Q: What are the target and the starting binder?

A: The target is the acyl-coenzyme A thioesterase PaaI from an unclassified Lentisphaerota bacterium, possibly a single domain of it: MPVDYEAKKAFLNENDTFAKANGIRLEVLREGYAEAVLEANENSLNGLRTIQGGAIFTVADFAFAGGANSWGEKCIAMSAGIAFVRPGTGKVLRAVAKAVNKGRRSCLFDVEVFDEQTKLVAKVSFTGFFYEK

The binder is a nanobody: DVQLQASGGGSVQAGGSLRLSCVASQNISRFNVLGWYRQVPGSQRERVALILGETIEYAGSVEGRFTISRDNAKNSIYLQMNNLKPEDSAVYYCRAAGLNDYWGQGTQVTVSS

This is the structural model for those sequences.
Amino acid sequence: MPVDYEAKKAFLNENDTFAKANGIRLEVLREGYAEAVLEANENSLNGLRTIQGGAIFTVADFAFAGGANSWGEKCIAMSAGIAFVRPGTGKVLRAVAKAVNKGRRSCLFDVEVFDEQTKLVAKVSFTGFFYEK
Amino acid sequence: DVQLQASGGGSVQAGGSLRLSCVASQNISRFNVLGWYRQVPGSQRERVALILGETIEYAGSVEGRFTISRDNAKNSIYLQMNNLKPEDSAVYYCRAAGLNDYWGQGTQVTVSS
């Protein structure tokens, strides 16, 4: 059955209250693909006044959650590995999540996070698990 | 380790069209950032057109006249430039970026009035 991606995106944006509280939302959602945006505020910053590593991870995680749930099957993260390539400076980060592989019970995603100058801030690899009963 | 080869520049009268091409030595589908930039001597390189993920952005001065596109099968990025103006004269550089930034060598566009 086709997934209604606009409805799924709206549902995720409304119901992930942690992402919402941290200025994070999905902007694009399609099969095996998502884009999420973080709009940084004072609560997003670390002691060096750059975007906190956890906030960077969270925008990547939300993009993954969008992409991993794009097939109409319930999926959660099973593992993630993040490499921080450069400090998150500026006000906006964009995470782009792409499926690398989708299996029957699992998936693999690559997520890249970019700043406003389109410089890579972080690269994250996720595995997801489809837990439908 | 990705080489970008830009081409398609040249001289054209105002109102004319040119199509720039940029061929990558490797599969461009792996890049989330593809773009065209331009530079006039004595100025900073400025963004002209950008693909970030599936979002496309244009500089205001070229919107409606220029179109960026890609052809993953040919490992190519294009810039279709219509209704060219003398102020579009510059060296145009293509870019592909991920962990590293890769730049083409540039191709000169000259628009005469």

Residues are numbered sequentially along each chain, not by an antibody scheme. All structures and outcomes here are computed, and none has experimental support.

Q: Where does the nanobody sit?

A: It covers target strands bearing Tyr33, Val96, Glu112 and Phe114, along with loop residues that include Val85 and the stretch from Glu116 to Leu120. All three of its CDR loops take part.

Q: What does the first step, G98M in CDR3, do?

A: The modelled interface deteriorates. The binder's Gly98 only grazes the target's Glu112 and Leu120, and with methionine there is no reliable pose. The position may lack room for a side chain, or need glycine's backbone freedom.

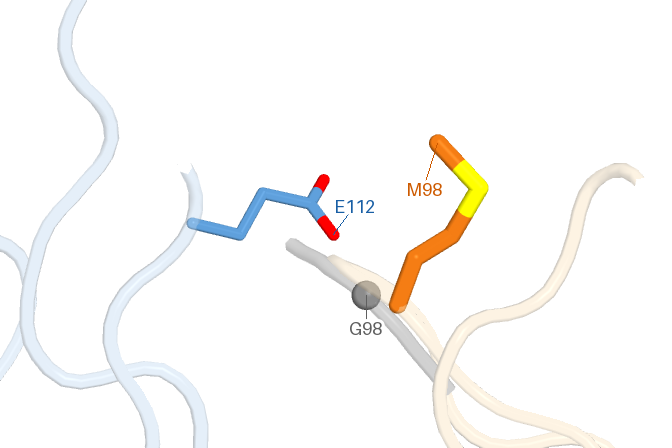
G98M beside the target's Glu112, with the old side chain gray, the new one orange and target residues blue. Dashes in these pictures mark polar contacts in a single prediction; only those that persist from model to model count as bonds in the text.

Q: And L50Y in CDR2?

A: The modelled interface improves, and this becomes the best design so far. Tyrosine rests against the target's Thr118, as leucine does. Its broad ring may cover that loop better, though no new contact explains the gain.

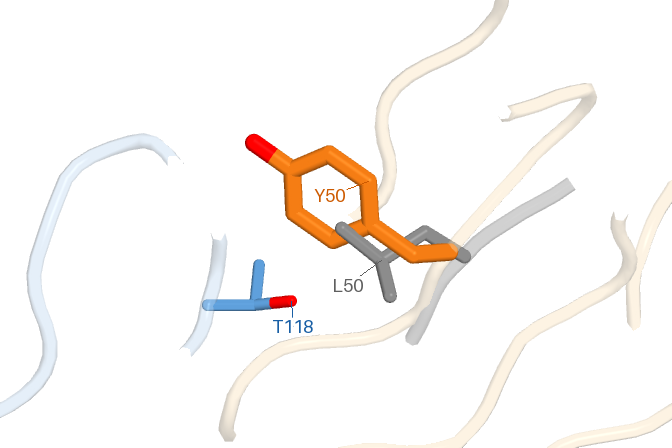
L50Y with the target's Thr118.

Q: How does N32W in CDR1 fare?

A: The modelled interface deteriorates sharply. The binder's Asn32 lies against the target's Val96 and Phe114 and hydrogen-bonds to its Lys98 and Glu112. Tryptophan gives no dependable pose, probably because it is bulky and cannot both donate and accept hydrogen bonds as the amide does.

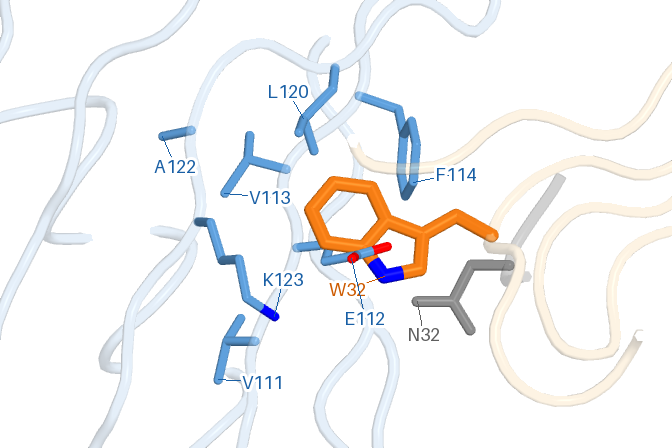
N32W laid onto the earlier pose, near the target's Glu112, Phe114 and Leu120.

Q: What about E54L/L99Y, in CDR2 and CDR3?

A: Together they improve the modelled interface, and both are carried forward. Leu54 gives up glutamate's salt bridge to the target's Arg30, but still packs against its Tyr33 and keeps the backbone hydrogen bonds to Tyr33 and Glu35. The binder's Tyr99 meets the target's Val85 and Leu120, as leucine does. The salt bridge seems dispensable, but neither substitution can be credited alone.

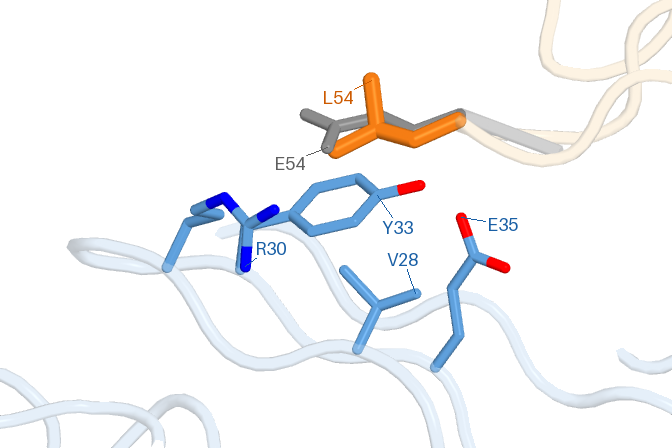
E54L among the target's Val28, Arg30, Tyr33 and Glu35.

Q: What comes of V33S in CDR1?

A: The modelled interface improves, so serine stays. Valine simply packs against the target's Phe114 and Thr118. Serine keeps the Phe114 contact and hydrogen-bonds to Thr118's side chain and backbone, suggesting that this loop rewards a polar partner. Meanwhile, the binder's Ser29 loses its backbone hydrogen bond to the target's Lys98, and the binder's Tyr99 leaves the target's Leu120.

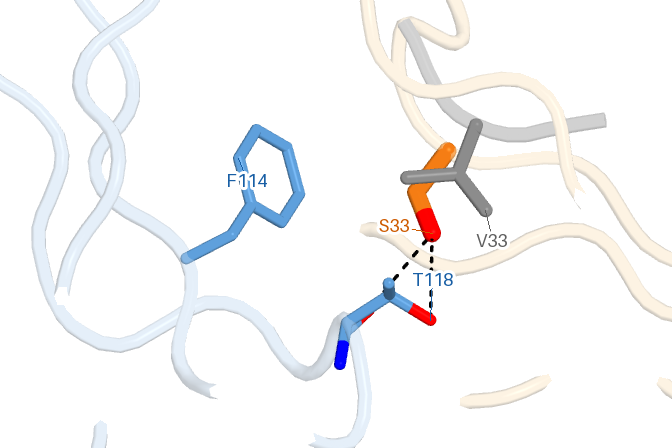
V33S with the target's Phe114 and Thr118.

Q: What happens with L54I?

A: Here the modelled interface deteriorates. Isoleucine keeps leucine's contacts with the target's Tyr33 and Glu35 and also reaches its Val28, so the contacts do not explain the loss. Branching next to the backbone may suit this loop less well.

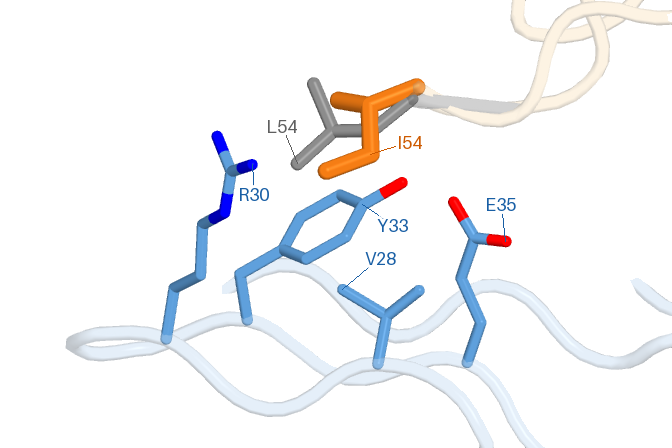
L54I among the target's Val28, Arg30, Tyr33 and Glu35.

Q: And N32D/L52D?

A: The modelled interface deteriorates greatly, with no trustworthy pose. Aspartate at binder position 32 would put a negative charge near the target's Glu112. At 52, in CDR2, it replaces a leucine lying against the target's Arg94 and Phe114. Charge repulsion, lost hydrophobic packing or both could be responsible.

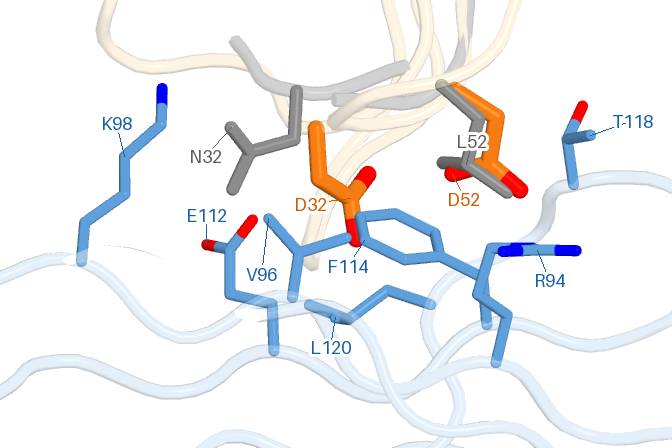
N32D/L52D laid onto the earlier pose, near the target's Arg94, Lys98, Glu112 and Phe114.

Q: What does A97S do in CDR3?

A: The modelled interface is essentially unchanged, so alanine stays. Both residues brush the target's Phe114 and Thr118, and serine also skims Lys119 and Leu120. The binder's Gly98 gains a backbone hydrogen bond to the target's Arg86, without evident benefit.

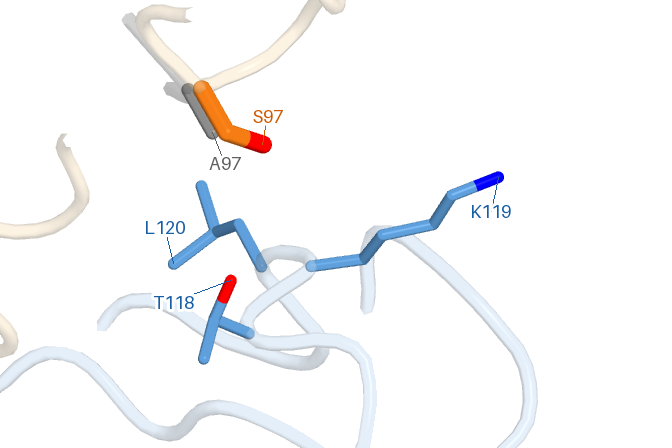
A97S beside the target's Thr118, Lys119 and Leu120.

Q: How about Y50L/G98L?

A: The modelled interface deteriorates severely, and no reliable pose emerges. The binder loses the ring against the target's Thr118 and gains bulk where glycine skirts the target's Arg86 and Leu120. Either could hurt, since leucine at 50 and methionine at 98 each fare worse in earlier comparisons.

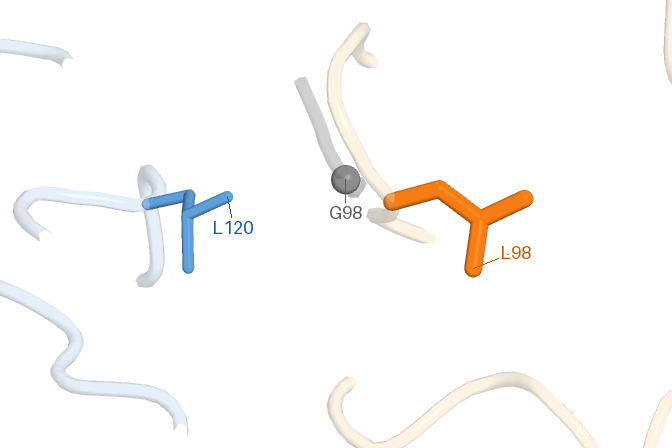
G98L near the target's Leu120.

Q: What follows from S29R/N32S in CDR1?

A: A large deterioration of the modelled interface. Ser29 hardly reaches the target's Lys98, and arginine finds no stable partner. Ser32 retains the target's Glu112 and Phe114 but not Val96 or Lys98, perhaps being too short. The binder's Ser33 also loses the target's Phe114 and Thr118 backbone, and its Asp101 loses the salt bridge to the target's Lys119, although its Tyr99 regains the target's Leu120. The blame cannot be divided between the substitutions.

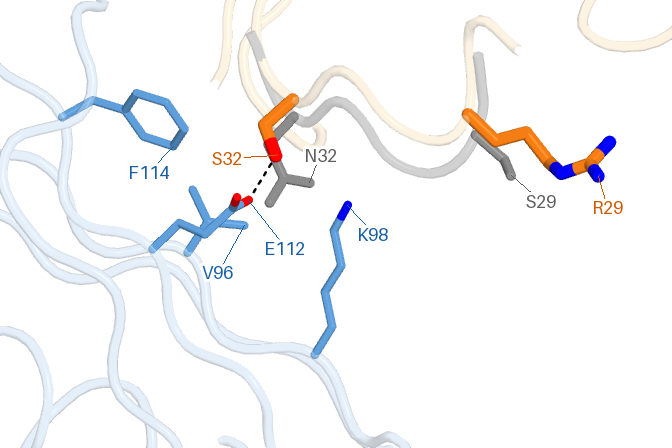
S29R/N32S with the target's Val96, Lys98, Glu112 and Phe114.

Q: And Y50L/Y99L?

A: The modelled interface deteriorates steeply, leaving no credible pose. In the best design so far, the binder's Tyr50 rests on the target's Thr118, while its Tyr99 packs against the target's Val85 and Lys123 and makes a backbone hydrogen bond to Arg86. Both rings go at once, so this step cannot separate their roles.

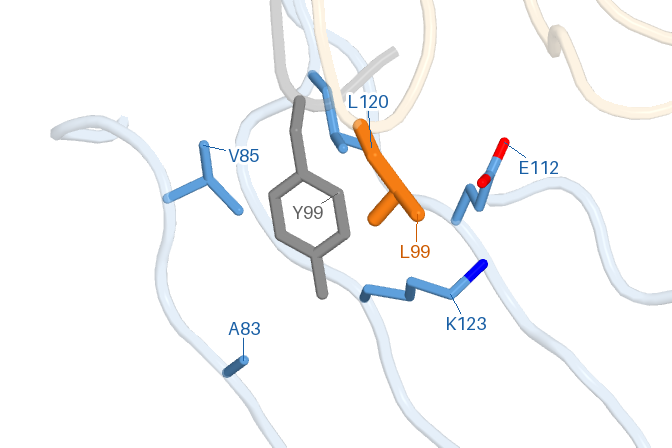
Y99L laid onto the earlier pose, near the target's Val85, Leu120 and Lys123.

Q: What about D101E in CDR3?

A: The modelled interface holds about level, and aspartate is retained. Either acid forms a salt bridge with the target's Lys119, whose flexible side chain probably accommodates the difference in length.

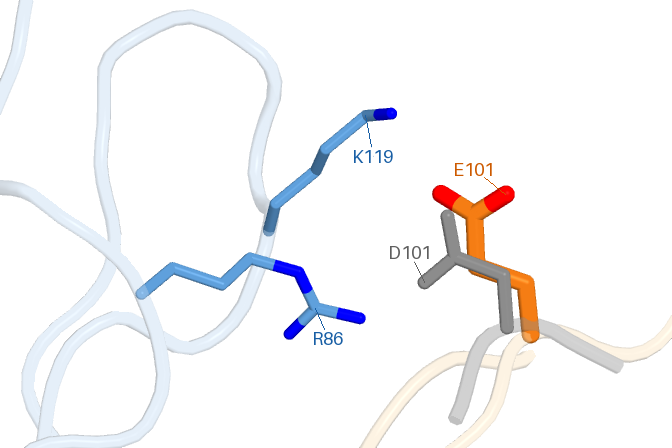
D101E with the target's Arg86 and Lys119.

Q: How does Y99L fare alone?

A: The modelled interface deteriorates markedly. With tyrosine gone from the target's Val85 and Lys123, no dependable pose remains, so this substitution suffices for a large loss. Yet the starting design docks with leucine here, suggesting that reliance on the ring depends on the other substitutions.

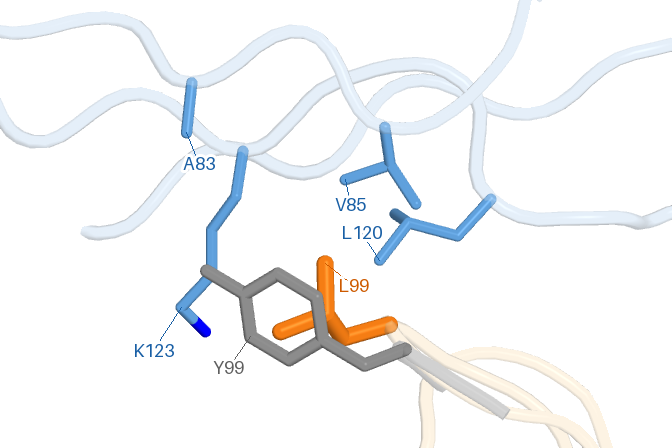
Y99L laid onto the earlier pose, among the target's Ala83, Val85, Leu120 and Lys123.

Q: What does R95Y do in CDR3?

A: It makes the modelled interface deteriorate. The binder's Arg95 hydrogen-bonds to the side chain and backbone of the target's Thr118, whereas tyrosine only brushes Thr118 and Lys119. The ring likely cannot match arginine's flexible reach and hydrogen-bond donors.

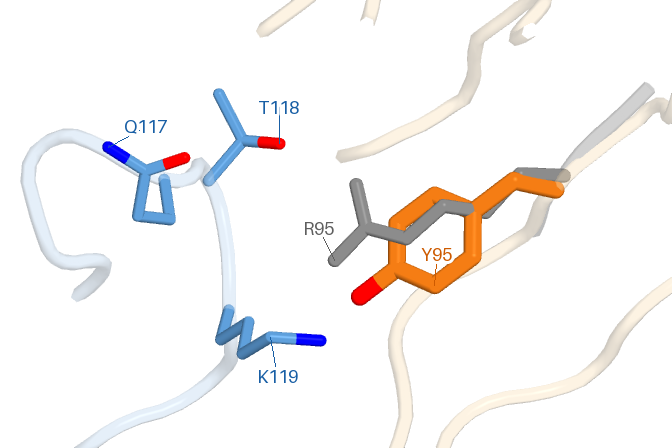
R95Y beside the target's Gln117, Thr118 and Lys119.

Q: And A97Q/D101Y?

A: The modelled interface deteriorates heavily, with no convincing pose. Glutamine may crowd the spot where alanine grazes the target's Phe114 and Thr118, and tyrosine lacks the charge to pair with its Lys119. Their separate effects are unknown.

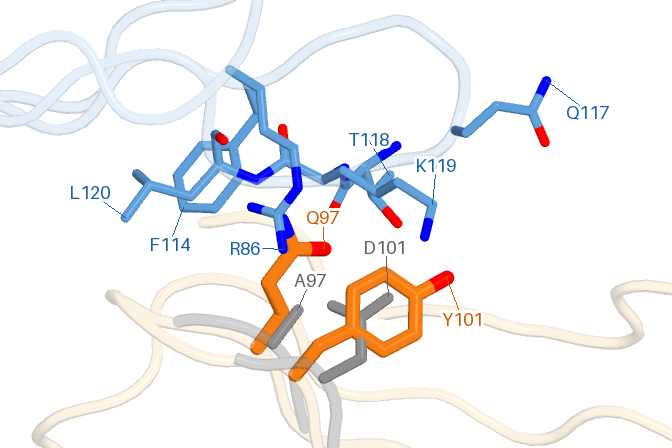
A97Q/D101Y laid onto the earlier pose, near the target's Phe114, Thr118 and Lys119.

Q: Which design is best overall?

A: The one carrying V33S/L50Y/E54L/L99Y: DVQLQASGGGSVQAGGSLRLSCVASQNISRFNSLGWYRQVPGSQRERVAYILGLTIEYAGSVEGRFTISRDNAKNSIYLQMNNLKPEDSAVYYCRAAGYNDYWGQGTQVTVSS

Its modelled interface is far better than the starting one, though predicted with only moderate confidence.

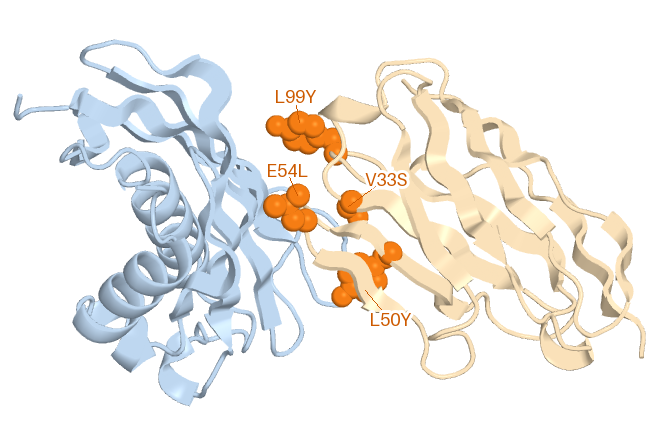
The final complex, with the target pale blue, the binder pale orange and side chains that differ from the start as orange spheres.

Q: What does this target want from a binder?

A: The predictions favor surrounding the target's Thr118 with a small hydroxyl at binder position 33, arginine at 95 and tyrosine at 50. They favor asparagine at 32, bridging the target's Lys98 and Glu112, and tyrosine at 99, against the target's Val85 and Lys123. At binder position 54, leucine is preferred to isoleucine, with the backbone bonded to the target's Tyr33 and Glu35. Either acid at 101 suits the target's Lys119.

The predictions disfavor bulk at binder positions 32 and 98. Less certainly, since the evidence comes from paired substitutions, they argue for keeping 97 small and 52 hydrophobic against the target's Phe114.